The target is an RNA polymerase sigma-70 subunit from Bacteroidota, or possibly one domain of it. Sigma factors direct bacterial RNA polymerase to promoters.

The site is mostly helical, with a patch of aliphatic and aromatic side chains, polar residues around it, and a cluster of arginines from earlier in the chain. The binder is a 64-residue minibinder with two helices and a short tail.

Target sequence: MLSSEDLQLIDGCKSGKRQFQNLLYQRYFRRMFAVCLRYSNNQVEAEDILQEAFVKVFRSISSYTGNGSFEGWIKRIMINTSLTQYQKNKKMGISVDLEIVEPYLSDVDEKADQTGVATSLSADQLNGLIQKLPEGYKHVFSMYALDGFTHQEIADSLGININTSKSQLSKARRYLQKEIEKLTENTR

Starting binder: SKERRREILFRLMYEANKKEAEVLAELISKDGLSEEEREKLKEMEDMVNDVIAILPVLYNPKRQ

Predicted structure:
């Protein structure tokens, strides 16, 4: 939903005025940092991606027609910038090789009888668990569960086949279930 | 059973987060909030909404 304040910020940014660019940044950076962090290995990388992505926002803002979700439009730039960095890191061998690491994800301990006395799951707890996933699994999970990507779109974006995307989601799901159940565990 | 326990856990976590999101939405609509207070509440609401979005993926994979 676009407010009159949002429209003023957008118009000022389209004119290239730095004070409006700063105001737009201050309005969105916390929420967009959370998005970048989902697709990053650490806080420093997320900060770098956020800065690069906002440069792209300001360069591209004349393309935004004023219809639809402006926050969604910004978010897509954040995600696309993050995925570009992921592909660069993969080519340079900086990220963990998912094919080598996948067996280690399966080492998560399974305890069938540890479900369900505590009933709250905080967002901080959940985000912490997601950050522990291997990078590719984290990307597949976040793209699917939070950002509305299909398995085909994930496969295309990450350079994996569709069955790999489905397998990684399944493994991420199983890992997260176990860790959530540990957090809610009352064993005695 | 294990499957029943997971269903109960999902339902309780989902409903608790739905109620928290409703409370946050109400607080965000209040008059007299500073800009900083409103931004913090919106950040909290986004985080709760992420939990609400993730829980069905974890516990109801056949929801189509």
């Amino acid at each position: 939903m676009l407010s009159s304040e949002d429209l003023q910020l957008i118009d000022g940014c389209k004119s290239g005025k730095r004070q409006f660019q700063n105001l737009l940044y201050q309005r969105y950076f916390r929420r967009m940092f959370a998005v970048c962090l989902r697709y990053s290995n650490n806080q420093v990388e997320a900060e770098d991606i956020l800065q690069e992505a906002f440069v792209k926002v300001f360069r591209s803002i004349s393309s935004y027609t004023g219809n639809g979700s402006f926050e969604g439009w910004i978010k897509r730039i954040m995600i696309n910038t993050s995925l570009t960095q992921y592909q660069k890191n993969k080519k340079m061998g900086i990220s963990v090789d998912l094919e080598i690491v996948e067996p280690y994800l399966s080492d998560v301990d399974e305890k069938a009888d540890q479900t369900g006395v505590a009933t709250s799951l905080s967002a901080d707890q959940l985000n912490g668990l997601i950050q522990k996933l291997p990078e590719g699994y984290k990307h597949v999970f976040s793209m699917y569960a939070l950002d509305g990507f299909t398995h085909q779109e994930i496969a295309d974006s990450l350079g994996i086949n569709i069955n790999t995307s489905k397998s990684q989601l399944s493994k991420a799901r199983r890992y997260l279930q176990k860790e959530i159940e540990k957090l809610t565990e009352n064993t005695r | 059973s294990k499957e029943r326990r997971r269903e109960i856990l999902f339902r309780l976590m989902y409903e608790a987060n739905k109620k928290e999101a409703e409370v946050l939405a109400e607080l965000i609509s209040k008059d007299g909030l500073s800009e900083e207070e409103r931004e913090k509440l919106k950040e909290m609401e986004d985080m709760v909404n992420d939990v609400i979005a993730i829980l069905p993926v974890l516990y109801n994979p056949k929801r189509q």

At the start, helix 2 of the binder lays V51, I54, V57 and L58 across target A123, L126, F141, Y144, A145, L146 and L176, while binder D50 forms a salt bridge with target R38. From helix 1, M13 rests on target L121 and I180, and R6 pairs with target E181.

All structures and outcomes here are computed predictions, plausible but not checked by experiment. Each step mutates the running best binder, initially the starting design, and is compared with it.

What does V51->I/I54->D/Y59->R do? It is predicted to weaken binding greatly and is dropped. These helix 2 positions all touched the target: V51 at A123 and L126, I54 at L126, F141 and L146, and Y59 at Q177. The variant cannot be placed reliably. Burying an aspartate among hydrophobic side chains is a likely cost, though the mutations are not tested separately.

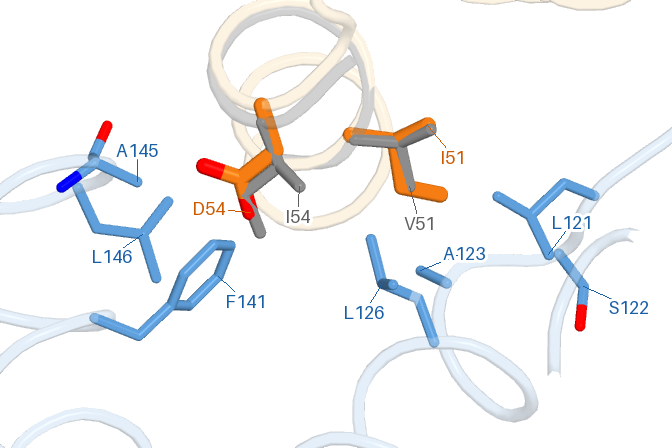
V51->I/I54->D on the earlier pose near target A123, L126, F141 and L146, with old side chains gray, new ones orange and target residues blue. These views use one predicted model apiece and draw its polar contacts as dashes; some don't hold up in repeat predictions, and the text doesn't count them.

How does K2->M/E35->D/L55->K fare? Predicted binding is much weaker, so the starting design stays. Binder K2 in helix 1 had no lasting contact, while E35 and L55 in helix 2 only grazed target R27 and L121, respectively. Such light contacts do not explain the loss, and the variant has no dependable pose to inspect.

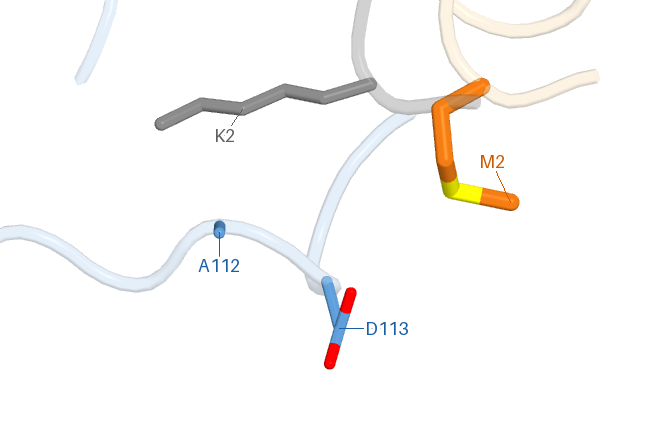
K2->M on the earlier pose, with target A112 and D113.

What follows from R6->V/M47->Y/L58->I? The set is predicted to weaken binding sharply and is discarded. Valine cannot keep the salt bridge from binder R6 to target E181. In helix 2, tyrosine adds bulk where M47 met target A123, and isoleucine changes the shape where L58 met target F141, R173 and L176. With no trustworthy pose, the blame cannot be divided.

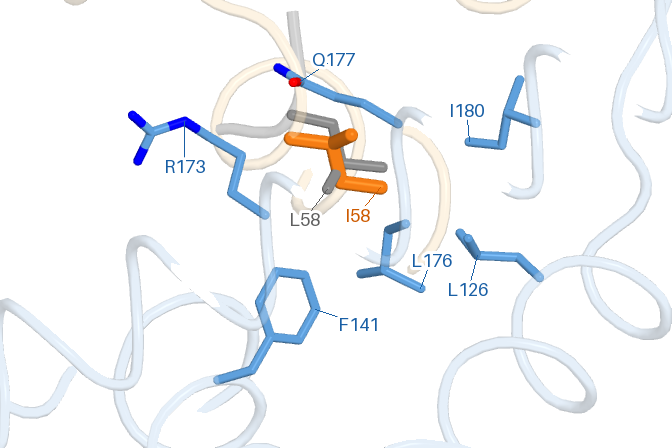
L58->I with target F141, R173, L176 and I180.

And K2->Y/L9->E/M13->I, all in helix 1? Modelled binding weakens greatly, and none of them is kept. Binder K2 was free, but L9 lay against target T184 and M13 against target L121 and I180. A charge at 9 or a branched side chain at 13 may disturb this packing, although the variant's placement is too uncertain to tell.

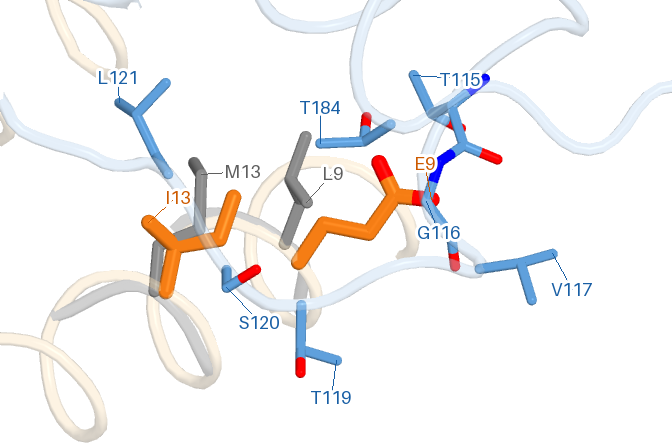
L9->E/M13->I on the earlier pose, near target S120, L121 and T184.

What happens with I54->M alone? It is predicted to weaken binding and is set aside. Methionine keeps the contacts with target L126, F141 and L146 and also reaches I130, but the binder shifts. The compact, stiffer isoleucine probably seats helix 2 better, so an added contact need not mean a better fit.

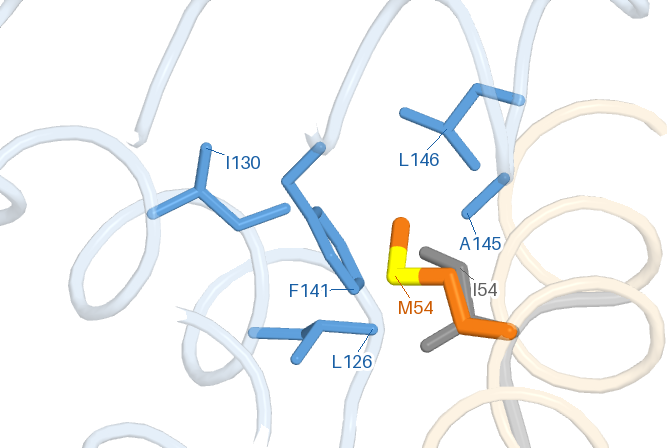
I54->M among target L126, I130, F141 and L146.

What comes of L12->S? This mutation is predicted to strengthen binding and gives a new running best. Leucine in helix 1 leaned on target T119, whereas serine has no steady partner, and binder D46 also stops packing against target R31. Lost contacts do not account for the gain; perhaps a small polar residue suits this edge of the interface.

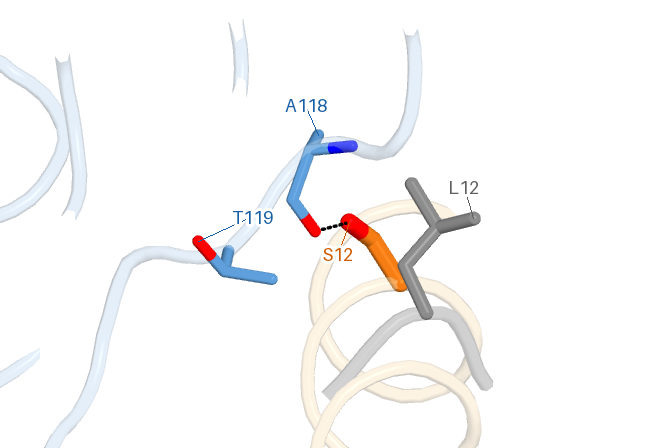
L12->S beside target A118 and T119.

How does helix 2 take E43->D/V51->T/I54->F? Binding is predicted to weaken greatly, so the set is dropped. The binder moves: residue 54 leaves the hydrophobic patch for target F29, residue 51 only brushes target Q26, and residue 43 loses its faint touch on target R30. Binder R6 and M13 no longer pack against target E181 and L121. The phenyl ring may be too large for the original seat, though threonine's polarity could also contribute.

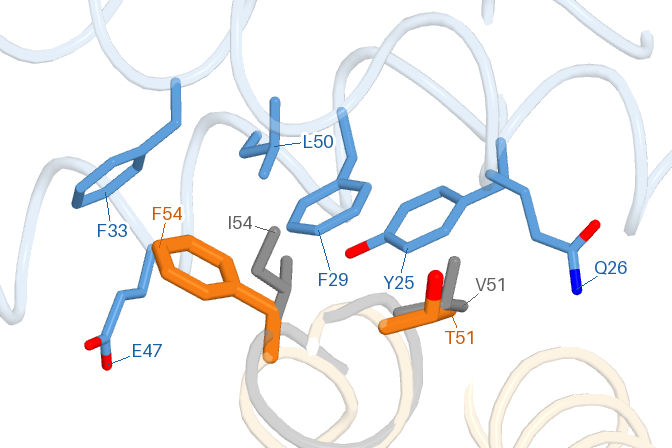
I54->F/V51->T with the old binder laid onto the new pose, near target Y25, Q26, F29 and F33.

Does E36->D make a difference? Predicted binding stays about the same, and the mutation is not kept. Neither acid at this helix 2 position holds a target contact. The salt bridge to target R31 passes from binder D46 to E39, which may be an even trade.

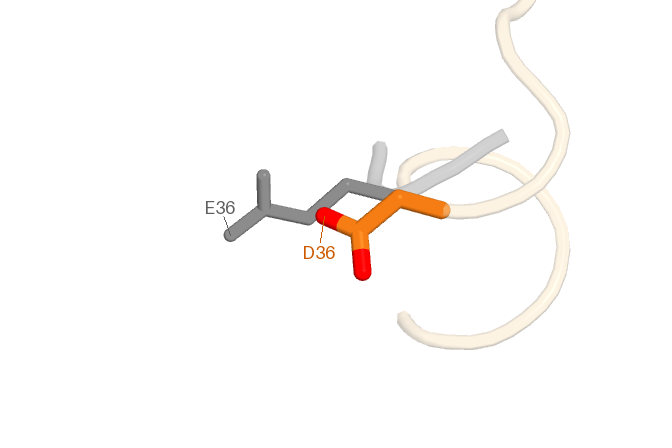
E36->D, with no target residue near enough to draw.

What is the effect of Y59->Q? This single mutation is predicted to weaken binding greatly, and tyrosine stays. Its ring, at the end of helix 2, lay against target Q177; with glutamine, no reliable pose emerges. A broad aromatic surface seems to supply something that a flexible amide cannot.

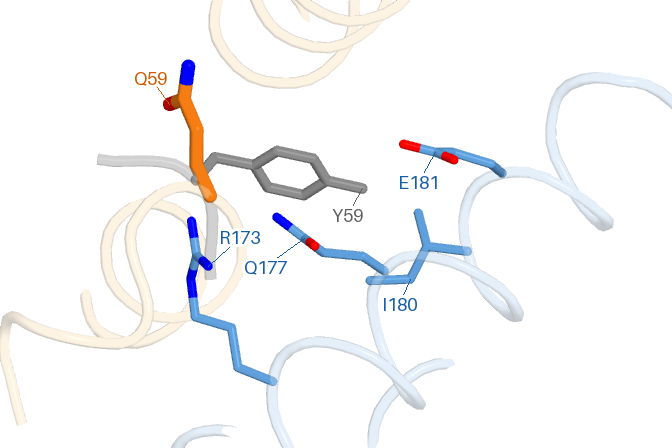
Y59->Q on the earlier pose, with target R173, Q177, I180 and E181.

What about K19->L? Computed binding is essentially unchanged, as is the running best. Neither lysine nor leucine engages the target from this part of helix 1. Elsewhere, binder E39 gains contacts with target R27 and R31, and binder K42 with target R31, to no evident benefit.

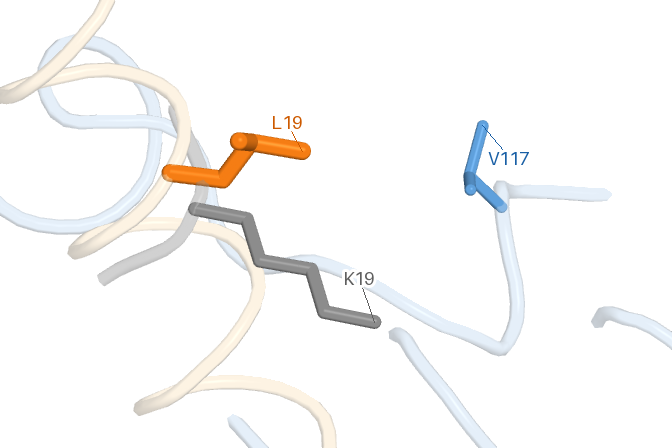
K19->L near target V117.

Where does E43->L lead? It leaves predicted binding about level and is not adopted. Glutamate in helix 2 skimmed target R30, whereas leucine rests on target R31, and binder E36 and E39 form salt bridges with those two arginines. This charged region appears to accept several arrangements about equally.

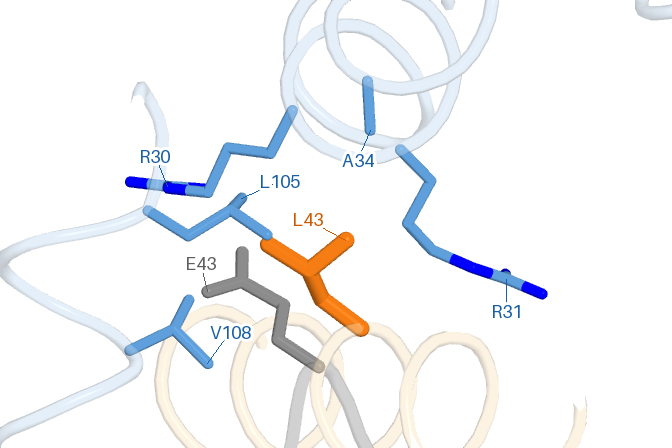
E43->L with target R30, R31 and A34.

How does N17->D/K19->D/L55->I turn out? It is predicted to weaken binding and is left behind. In helix 1, D17 turns a glancing contact into a hydrogen bond with the backbone of target L121, while residue 19 stays free. In helix 2, I55 loses leucine's light touch on that same target residue. The new bond may not repay the cost of taking water away from an aspartate, but no mutation is isolated.

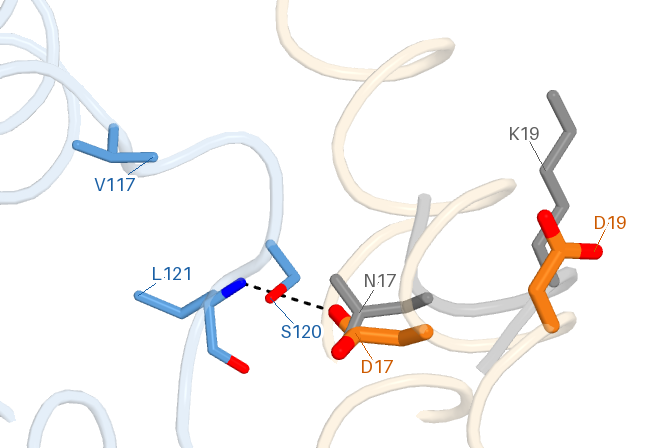
N17->D/K19->D near target V117, S120 and L121.

What does E39->M bring? No real change in binding is predicted, so glutamate remains. This helix 2 position exchanges a marginal contact with target R31 for packing against target R27. Methionine can lie along an arginine's hydrocarbon stem, but that seems to be worth little here.

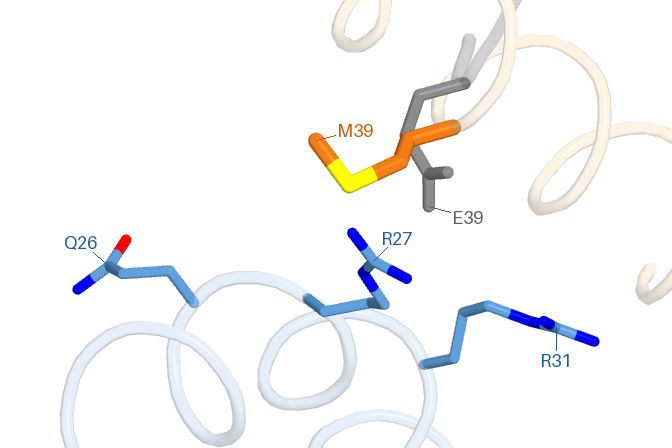
E39->M beside target Q26, R27 and R31.

What results from E39->Q/V51->A/N60->D? Together they are predicted to strengthen binding, and all three join the running best. Binder Q39 only grazes target R27 and R31, and tail residue 60 has no steady contact before or after. Binder A51 keeps target A123 but gives up L126, while binder I54 trades target L126 for I130 and binder M47 gains target D124. A smaller residue at 51 may let helix 2 settle differently, though the credit belongs to the set.

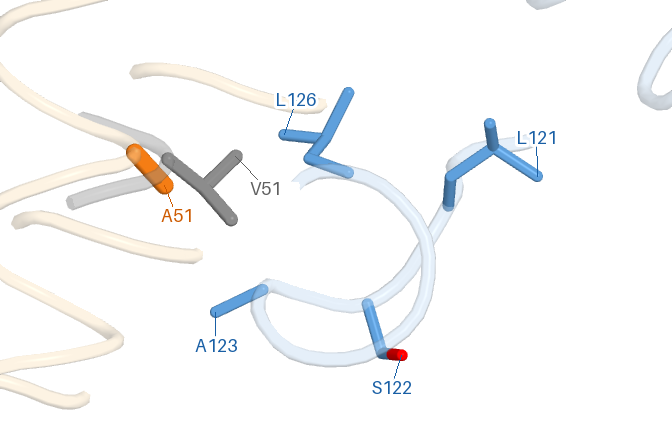
V51->A with target L121, S122, A123 and L126.

How does E43->D/A53->L/Y59->F compare? Expected binding is about the same, and the set is not carried forward. In a shifted pose, binder L53 packs against target L146, which alanine hardly reached, while D43 loosens from target R30 and F59 leaves target Q177. Binder F10 now meets target Q177 and I180. Gains and losses may cancel, and in this combination the tyrosine hydroxyl appears dispensable.

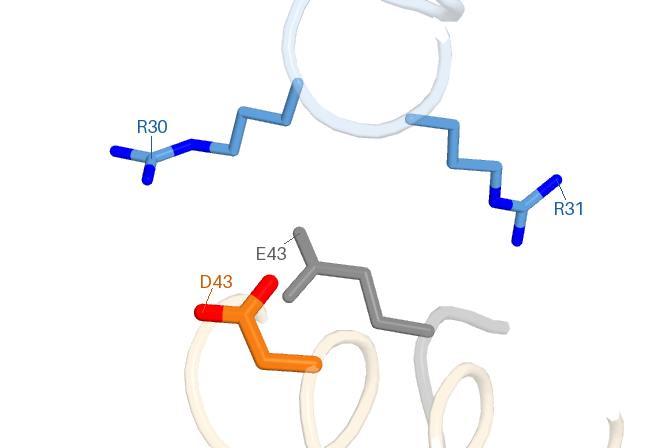
E43->D beside target R30 and R31.

What happens under K2->E/L9->F/M47->S? Predicted binding weakens, so the running best stands. Binder S47 replaces methionine's packing on target A123 and D124 with hydrogen bonds to target D124 and N127. In helix 1, F9 still meets target T184, but E2 loses lysine's fleeting contacts with target E110, K111 and E181, and R6 stops packing on target E181. The charge reversal or the bulkier ring could unsettle that helix.

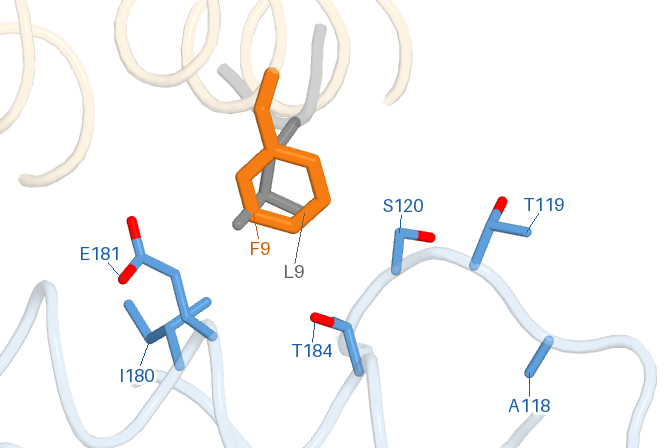
L9->F near target T119, I180, E181 and T184.

And what of M47->S/L58->I/R63->L? This set is predicted to strengthen binding and becomes the running best. Binder S47 again hydrogen-bonds to target D124 and N127. Binder I58 keeps target F141 and L176, packs on I180 in place of R173, and retains the backbone hydrogen bonds to R173 and Q177. In the tail, where R63 had no stable partner, L63 lies against target Y144 and R173, and binder residues 60 and 63 both gain backbone hydrogen bonds to that arginine.

Removing a positive charge near target R173 plausibly helps the tail dock. Both M47->S and L58->I appeared earlier in losing sets, so a set's result is a poor verdict on any one member.

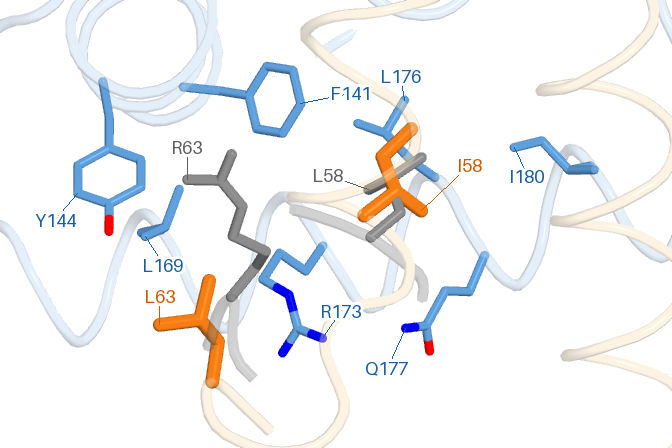
L58->I/R63->L among target F141, Y144, R173, L176 and I180.

What does R5->K/M13->L/A16->L do in helix 1? Modelled binding holds roughly steady, and the set is not kept. Binder positions 5 and 16 make no lasting contact either way. Binder L13 retains target L121 but loses methionine's reach to target S120, L126 and I180. The contacts do not explain why this costs so little.

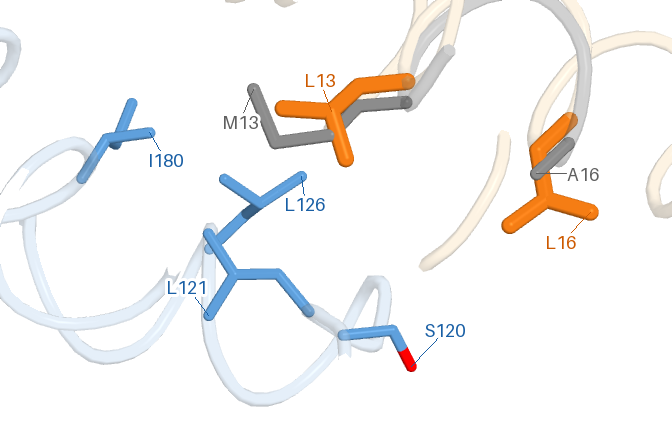
M13->L/A16->L with target S120, L121, L126 and I180.

The best design overall carries L12->S/E39->Q/M47->S/V51->A/L58->I/N60->D/R63->L. It is predicted to bind much more strongly than the start, and its interface is modelled with confidence.

Final binder: SKERRREILFRSMYEANKKEAEVLAELISKDGLSEEERQKLKEMEDSVNDAIAILPVIYDPKLQ

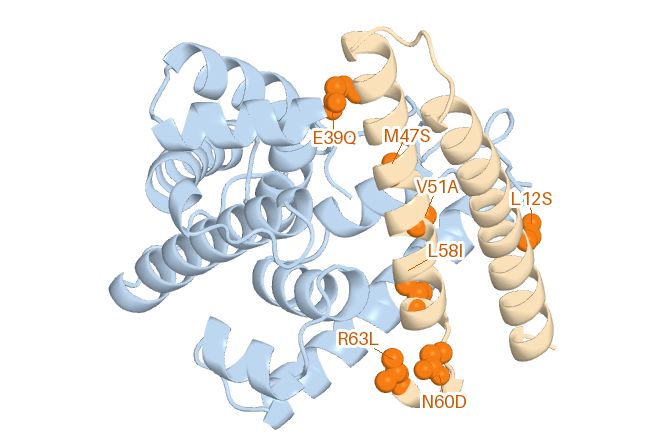
The whole final complex, with the target pale blue, the binder pale orange and side chains that differ from the start as orange spheres.

For this target, the predictions favor a closely fitted hydrophobic face on helix 2. Binder position 54 prefers isoleucine against target L126, I130, F141 and L146. Branched aliphatic residues at binder 57 and 58 extend that face over target Y144, A145, L176 and I180, and position 59 appears to want an aromatic ring. Helix 1 adds nonpolar side chains at 9 and 13, covering target L121, I180 and T184. Around this core, binder R6, D46 and D50 form salt bridges with target E181, R31 and R38, respectively.

Serine is favored over leucine at binder position 12. Other favored features are supported only in combination: a small residue at 51 against target A123, a hydrogen-bonding serine at 47 facing target D124 and N127, and a leucine at 63 on target Y144 and R173.

The predictions argue against methionine at binder 54 and glutamine at 59. Less directly, they discourage an aromatic ring at 54 and charges at 9, 54, 55 or 59. Single mutations at binder 36, 39 and 43 rearrange contacts with the target's arginine cluster but offer little predicted gain.